Scientist: The target is bacterial excinuclease ABC subunit A, possibly a single domain of it: MILSYADKETERLSRGERVRRFLPFERVALRKLRQLELAASINDLRIPPGNRLEILQGDRFGQHSIRINDRFRICFRWTSAGPQDVEIVDYH

The starting nanobody, numbered sequentially along its chain, is: QWQLVESGGGLVQAGGSLRLSCTASGFTFSDYIMGWYRQTAGNEREWVAFIFTRGYTIYADSVKGRFTISRDNAKNTVYLQMNSLKPEDTAVYYCAALESSPQRLPPENKEYWGQGTPVTVSS

This is the structural model for those sequences.
């Protein structure tokens, strides 16, 4: 269960709203947000391997990410109660 | 000592169906993500379907709508129901068990593989 979002556009997308800047990858993003919603542990998110689960450093210390495409990732903090601060981030 | 035993493979005509089974022992089945991979000669194994510990499933695009993965934790068994089979589905199918523990990260997390069961889909 996703506990919180770090931005409003990601939250709107997760609720089923169309978000202009996410339209090109909307279906993939929704699939991966559902995966985050349903994950029992952080290691669930290593599957499928195309997720490229990463532990983030620097300004995002304490966060993880999974890949949407070559440019965009979903960043989040993992807790035992579920993911927090979920946001779609431009990683160009 | 762990075991994964696949069954249900064989020869089938295109458009037909097969149901693969994989029975596990030697580990706590309900704590493992269960999945199926397949491999054709000369290629890497590719994932086909996974079923996670809380029951949600994912499918490779090439099999969506045709294959269904399910699990029965009481029988320590995962199934792959394969419908509308195509010659392109011909491969050796492998059962895999992947530890869902947050305490063991790759490469230390446990991964178990079956011996494989061949599936041939003839036209």
């Amino acid at each position: 269960m996703i506990l919180s979002y770090a931005d409003k556009e990601t939250e709107r997308l997760s609720r089923g709203e169309r978000v202009r800047r996410f339209l090109p990858f909307e279906r993939v993003a929704l699939r991966k947000l559902r995966q985050l919603e349903l994950a029992a542990s952080i290691n669930d998110l290593r599957i499928p391997p195309g997720n490229r689960l990463e532990i983030l450093q620097g300004d995002r210390f304490g966060q993880h990410s999974i890949r949407i495409n070559d440019r965009f990732r979903i960043c989040f903090r993992w807790t035992s109660a579920g993911p927090q601060d979920v946001e779609i981030v431009d990683y160009h | 000592q762990w075991q994964l035993v696949e069954s249900g493979g064989g020869l089938v005509q295109a458009g037909g169906s097969l149901r693969l089974s994989c029975t596990a022992s030697g580990f706590t089945f309900s704590d493992y993500i269960m999945g199926w991979y397949r491999q054709t000669a000369g290629n890497e194994r590719e994932w086909v379907a996974f079923i996670f510990t809380r029951g949600y499933t994912i499918y490779a695009d090439s099999v969506k709508g045709r294959f269904t993965i399910s699990r029965d934790n009481a029988k320590n068994t995962v199934y792959l129901q394969m419908n509308s089979l195509k010659p392109e589905d011909t491969a050796v199918y492998y059962c895999a068990a992947l530890e869902s523990s947050p305490q063991r990260l790759p490469p230390e997390n446990k991964e178990y593989w079956g011996q494989g069961t061949p599936v041939t889909v003839s036209s």

Colleague: Every structure and outcome here comes from prediction, and none has been measured.

Scientist: How does the nanobody mutant R54I+Y56V fare? In CDR2, R54 rests against target A40, and Y56 against target Q35 and L38.

Colleague: It scores far below the starting design, and no reliable binding arrangement emerges. Two shorter, branched side chains may fail to reach that patch, though this mutant cannot separate their effects. The start remains the template, the design on which the next mutant is built.

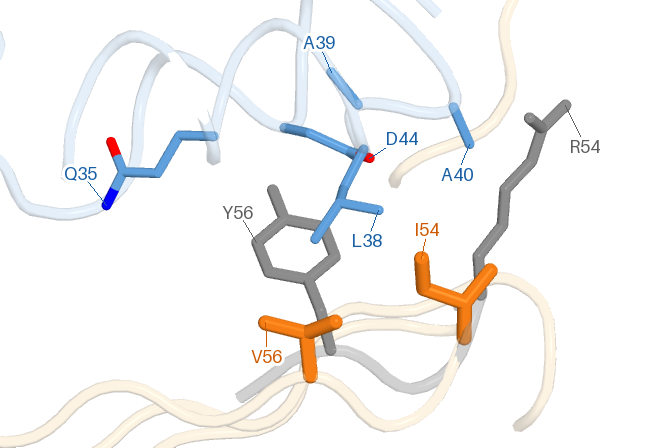
R54I+Y56V is shown with target Q35, L38, A39, A40 and D44, with old side chains in gray, new ones in orange and target residues in blue. Here and below, any dashes link polar atoms that lie close in one sampled model; the description keeps to bonds found in a majority of the models.

Scientist: What about Y56F alone, which removes the hydroxyl from the ring lying on target Q35 and L38?

Colleague: The modelled interface improves greatly, and this becomes the template. F56 keeps both contacts and adds target R34, although binder S100 loses its backbone hydrogen bond to target S41. The site probably suits a nonpolar ring, since a hydroxyl is costly to bury without a good partner.

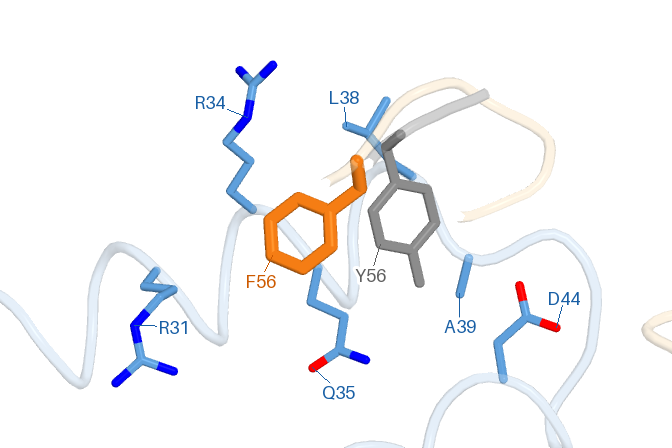
Y56F is shown among target R31, R34, Q35 and L38.

Scientist: In CDR3, P106 sits against target N43 and R46. What does P106L do?

Colleague: It is predicted to be deleterious on this template. L106 makes a backbone hydrogen bond to target R46, binder L105 settles against target I42 and N43, and binder S100 regains its bond to target S41. Those gains do not explain the decline; perhaps losing proline's packing and rigidity outweighs them here.

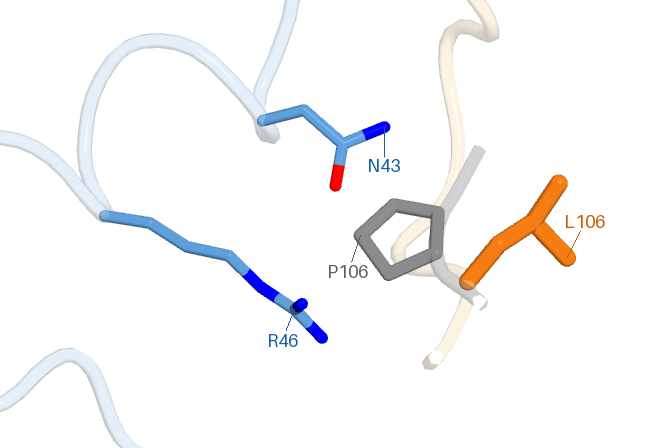
P106L is shown beside target N43 and R46.

Scientist: Binder L98 touches target I47. What happens with the larger side chain of L98W?

Colleague: That mutant scores below the template. W98 still touches I47, and binder N109 picks up a contact with target N43. The indole finds no additional partner of its own, so its bulk may simply be awkward to accommodate.

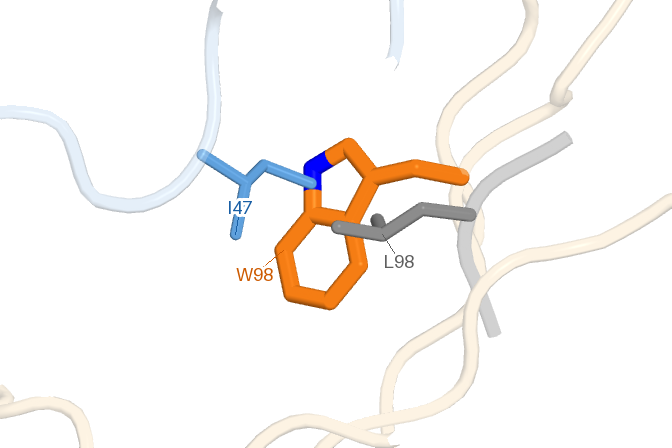
L98W is shown next to target I47.

Scientist: And F52A+E99T? Binder F52 lies against target D44 and I47, while E99 only grazes target N43.

Colleague: The pair is predicted to destabilize the complex severely, leaving the nanobody's placement uncertain. Removing the ring could leave a gap over I47, but either replacement might contribute.

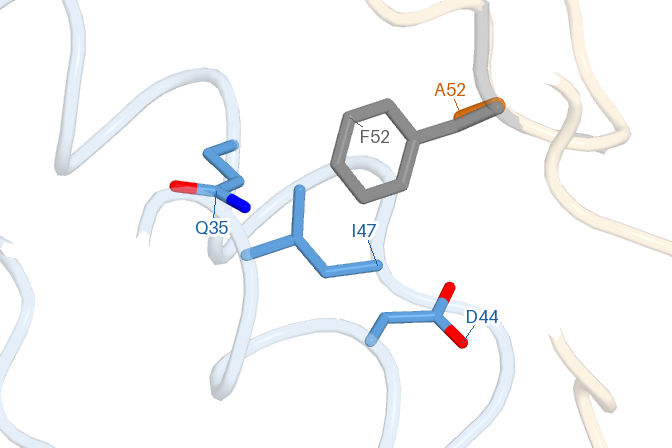
F52A is shown with target Q35, D44 and I47, with the mutant laid onto the template's pose.

Scientist: Suppose that ring on target D44 and I47 becomes aliphatic, with F52L alone.

Colleague: The modelled interface deteriorates. L52 reaches both residues, and the backbone bond from binder S100 to target S41 returns, but binder L98 loses touch with I47. A flat phenyl ring probably organizes the hydrophobic cluster around I47 better than leucine does.

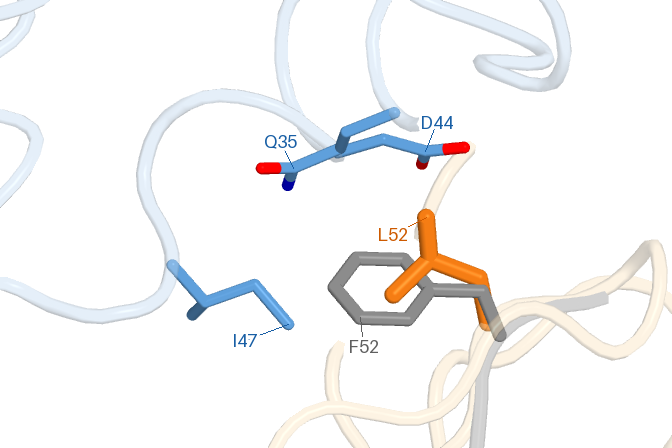
F52L is shown with target Q35, D44 and I47.

Scientist: Binder E99 has only that glancing contact with target N43. How does E99Y compare?

Colleague: It scores below the template. Y99 makes no consistent contact with the target, so the contacts say little about why. Glutamate may help indirectly, through its charge or the shape of CDR3.

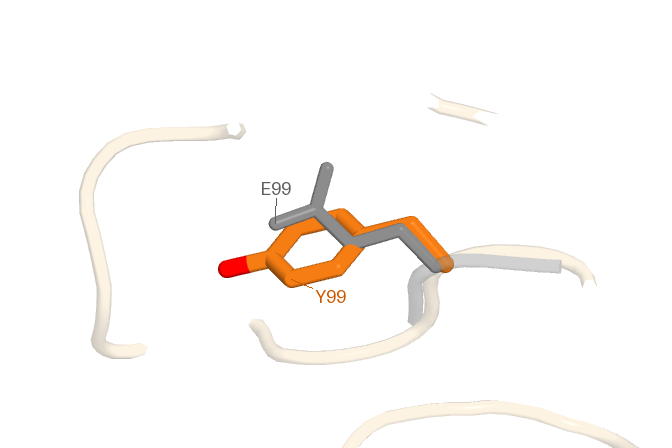
E99Y is shown with no target residue near enough to draw.

Scientist: In the current template, R54 lies on target A40 and hydrogen-bonds to the backbone of target A39. What does R54N give?

Colleague: The replacement is predicted to be deleterious. N54 bonds to the backbone of target L38 instead and gives up A40. Binder S100 and P102 gain contacts with target S41, while binder I33 loses target I47. Arginine's length probably matters because it allows packing and hydrogen bonding together at the end of this target helix.

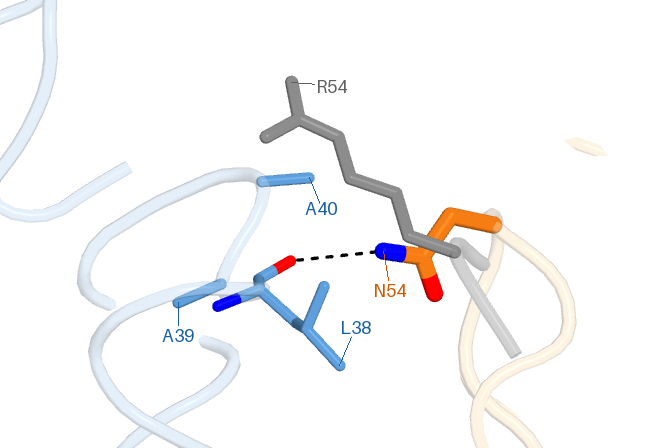
R54N is shown alongside target L38, A39 and A40.

Scientist: Binder S100 hydrogen-bonds to target D44. What about S100K, which offers that acid a positive charge?

Colleague: It scores far below the template, with no dependable docking geometry. Opposite charges help only if the side chains fit, and lysine is probably too long for a place where serine's small hydroxyl already reaches D44.

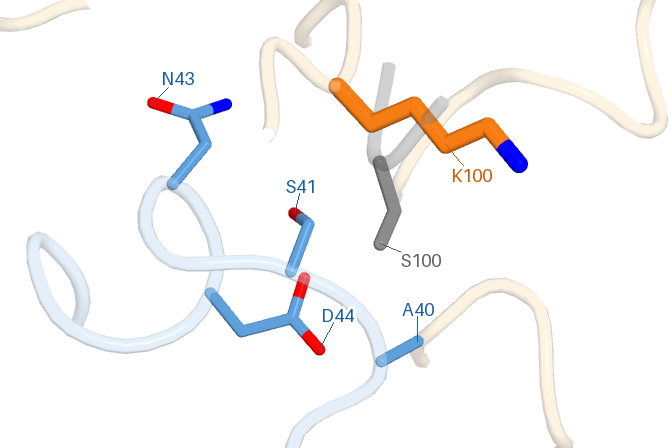
S100K is shown with target A40, S41, N43 and D44.

Scientist: F52Y adds a hydroxyl to the binder ring that rests on target D44 and I47. How does that turn out?

Colleague: It is predicted to be strongly deleterious, and the nanobody has no well-defined position on the target. The hydroxyl may be crowded or buried without a partner. Taken with F52L, this suggests a preference for both the shape and the nonpolar edge of phenylalanine.

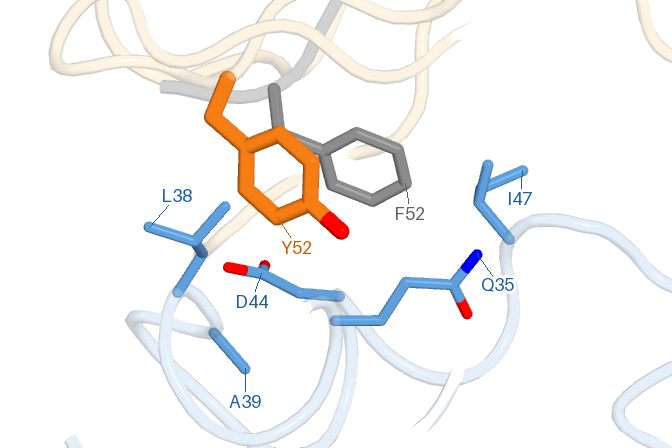
F52Y is shown among target Q35, L38, A39, D44 and I47.

Scientist: What if the serine bonded to target D44 becomes arginine, in S100R?

Colleague: The modelled interface deteriorates sharply, and no trustworthy arrangement remains. Arginine can pair well with aspartate, but its agreement with the lysine result suggests there is little room for a long, positive side chain here.

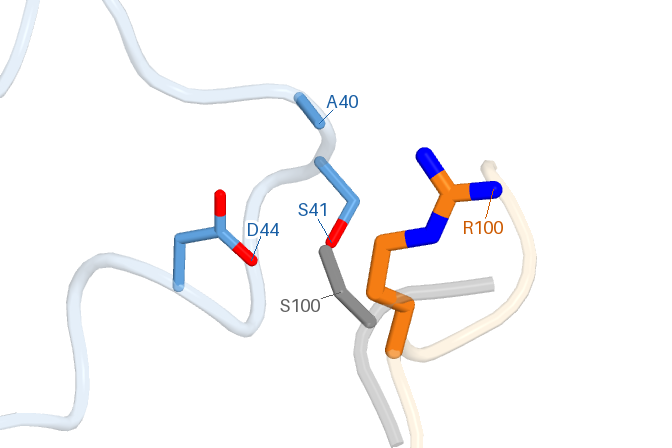
S100R is shown near target A40, S41 and D44.

Scientist: Binder F56 covers target R34, Q35 and L38. What is the call on F56Q?

Colleague: It is predicted to destabilize the complex greatly. The binding mode becomes uncertain, probably because a flexible, polar amide cannot replace a broad nonpolar face against the helix. That fits phenylalanine's advantage over the more polar tyrosine.

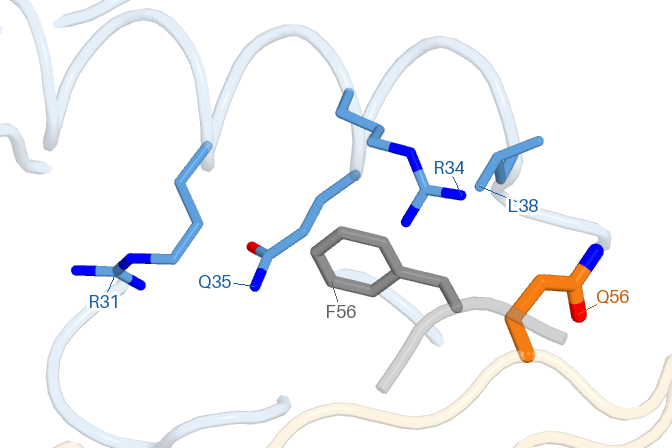
F56Q is shown with target R31, R34, Q35 and L38.

Scientist: N109 in CDR3 has no persistent partner on the target in this template. Does N109G change anything?

Colleague: The mutant scores below the template. G109 just brushes target N43 and R46, which does not account for the drop. Glycine may make the loop too flexible.

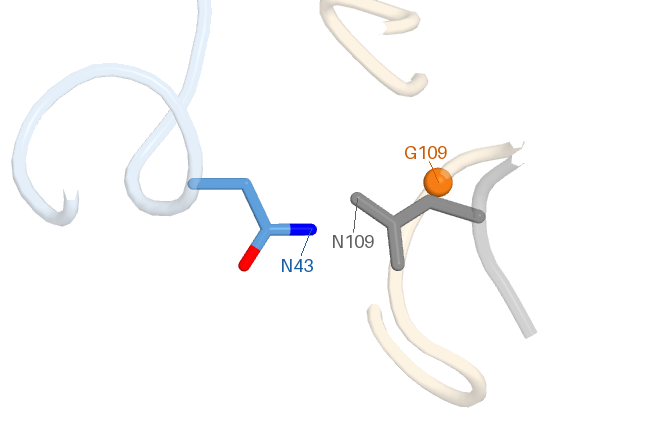
N109G is shown beside target N43.

Scientist: And E99G, which removes the binder side chain that skims target N43?

Colleague: That is predicted to be highly deleterious. G99 has no lasting target contact, while binder S100 recovers its backbone bond to target S41. With tyrosine also disfavored, I would infer an indirect role for E99, and glycine may additionally loosen the start of CDR3.

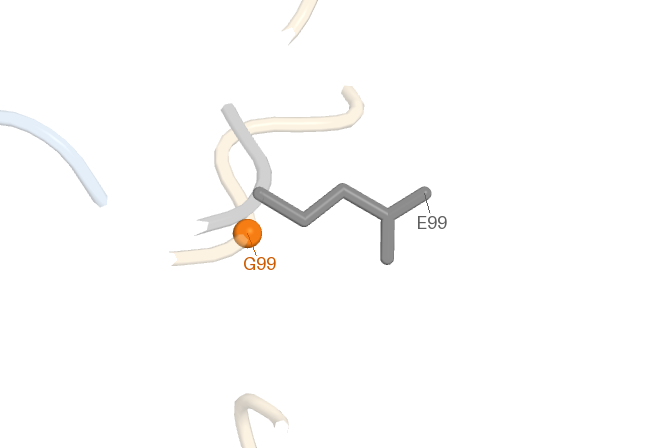
E99G is shown without target residues, since none lies close enough.

Scientist: Back in CDR2, I58 leans on target I47 and P48. How does I58R do?

Colleague: It scores far below the template, and the complex cannot be modelled with confidence. Arginine would bring a charge onto a nonpolar patch, and nearby target R31 might repel it.

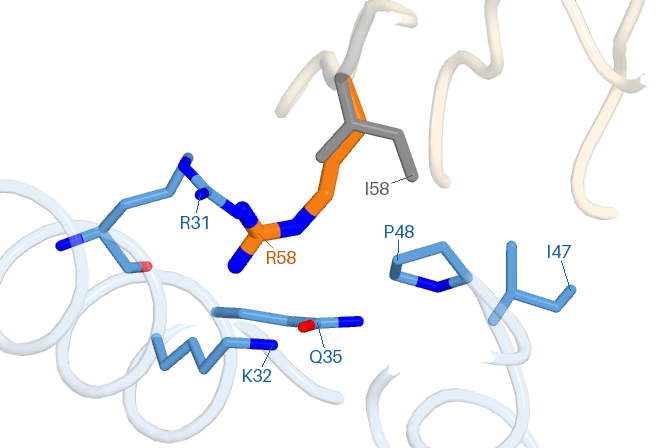
I58R is shown with target R31, K32, Q35, I47 and P48, with the mutant superposed on the template's pose.

Scientist: What about I58L at that same contact with target I47 and P48?

Colleague: It is predicted to stabilize the complex, so the template now carries Y56F+I58L. L58 keeps both contacts and also reaches target R31. Moving the branch point probably improves the fit while preserving the hydrophobic character.

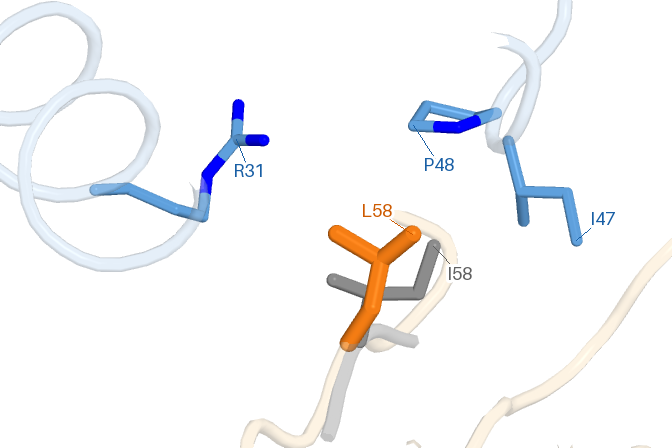
I58L is shown with target R31, I47 and P48.

Scientist: How does L98I+P106L fare on that template? Binder L98 touches target I47, and P106 rests on target N43 and R46.

Colleague: The modelled interface improves, and both replacements join the template. I98 stays on I47, while L106 lies against N43 and makes backbone hydrogen bonds to N43 and R46. Binder P102 gains backbone bonds to target S41 and N43, and binder R54 adds packing on target A39.

Unlike proline, leucine has a backbone NH to donate, and the pair may seat CDR3 more closely. Still, P106L alone scores below the earlier template, L98I has no single mutant, and I58L is now present, so neither replacement can take the credit alone.

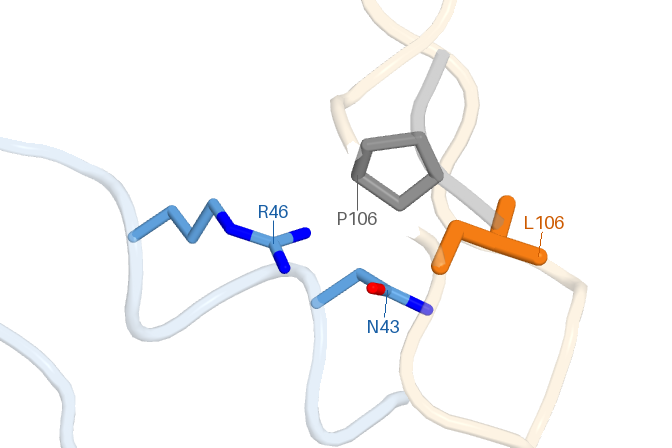
P106L, from the double mutant, is shown with target N43 and R46.

Scientist: In CDR1, I33 now touches target D44. What does trimming it with I33V do?

Colleague: It is predicted to be neutral, and the template keeps I33. V33 touches target I47 instead. Binder N109 trades its hydrogen bond to target R46 for packing, and binder R54 loses its packing on target A39. Either branched side chain seems adequate here.

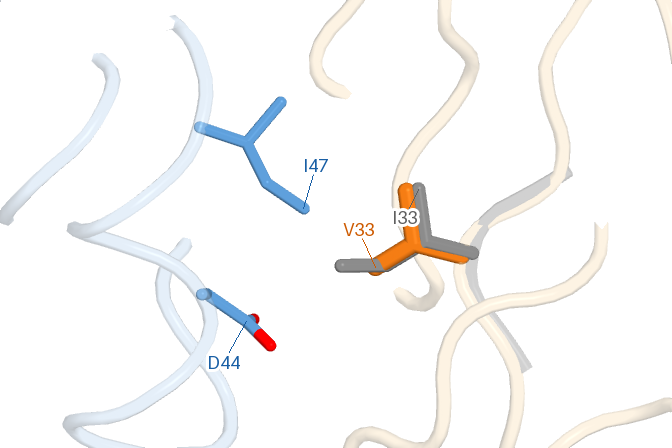
I33V is shown next to target D44 and I47.

Scientist: And D31N+Q103S? Binder D31 has no regular target contact. Q103 hydrogen-bonds to target W78 and the backbone of target A40, and lies against target S80.

Colleague: The mutant scores below the template. Neither new residue holds a target contact, binder P102 loses its backbone bonds to target S41 and N43, and binder R54 loses its packing on target A39. Serine is plausibly too short to bridge the sites that glutamine reaches, although an effect of D31N cannot be excluded.

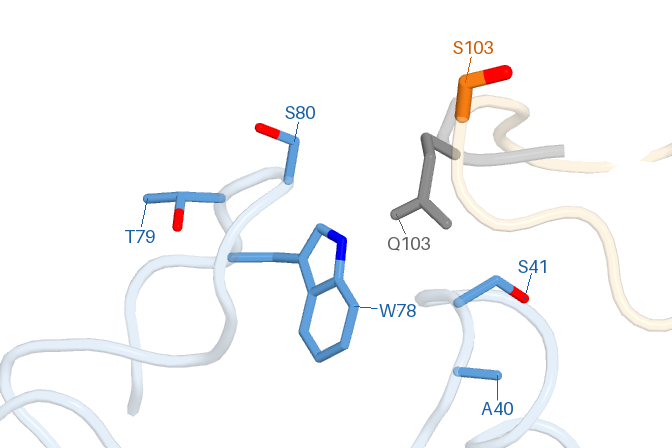
Q103S is shown with target A40, S41, W78, T79 and S80.

Scientist: Which design ranks highest overall?

Colleague: The one carrying Y56F+I58L+L98I+P106L, which scores far above the start and has a confidently predicted interface. Its sequence is: QWQLVESGGGLVQAGGSLRLSCTASGFTFSDYIMGWYRQTAGNEREWVAFIFTRGFTLYADSVKGRFTISRDNAKNTVYLQMNSLKPEDTAVYYCAAIESSPQRLLPENKEYWGQGTPVTVSS

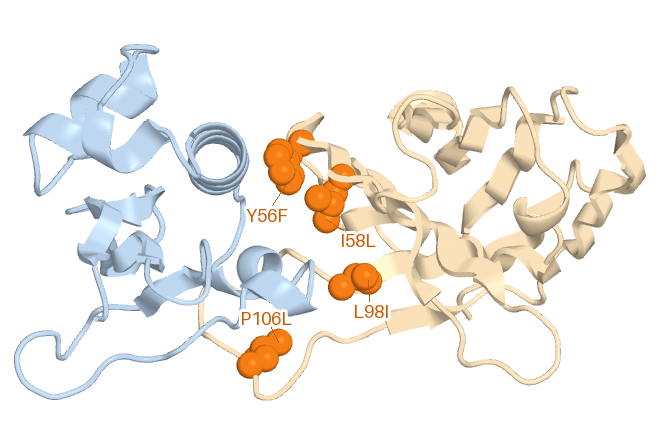
The whole final complex is shown with the target in pale blue, the binder in pale orange and the side chains that differ from the start as orange spheres.

Scientist: So what does this target want from a binder?

Colleague: The predictions favor closely fitted nonpolar side chains on two neighboring patches. The target helix bearing R31, R34, Q35 and L38 prefers phenylalanine at binder position 56. Around target I47 and P48, the favored set is phenylalanine at 52, leucine at 58 and a medium-sized aliphatic residue at 98. Framework W47 and F50 also cover that patch, though no mutant tests them.

Beside those patches, the predictions favor hydrogen bonds along the target stretch from A39 to R46. Binder R54 needs the length to reach A39 and A40, a small serine at 100 meets D44, and Q103 spans target A40 and W78. The CDR3 backbone at 100, 102, 104 and 106 supplies further bonds to target S41, N43 and R46, with leucine at 106 favored in the company of binder I98 and L58.

The replacements to avoid, as modelled, are hydroxyls on the rings at 52 and 56, smaller side chains at 52, 54 and 56, arginine at 58, tryptophan at 98, and long positive residues at 100. Binder E99 and N109 are also best kept: glycine at either is predicted to be deleterious even in a template where they hardly meet the target.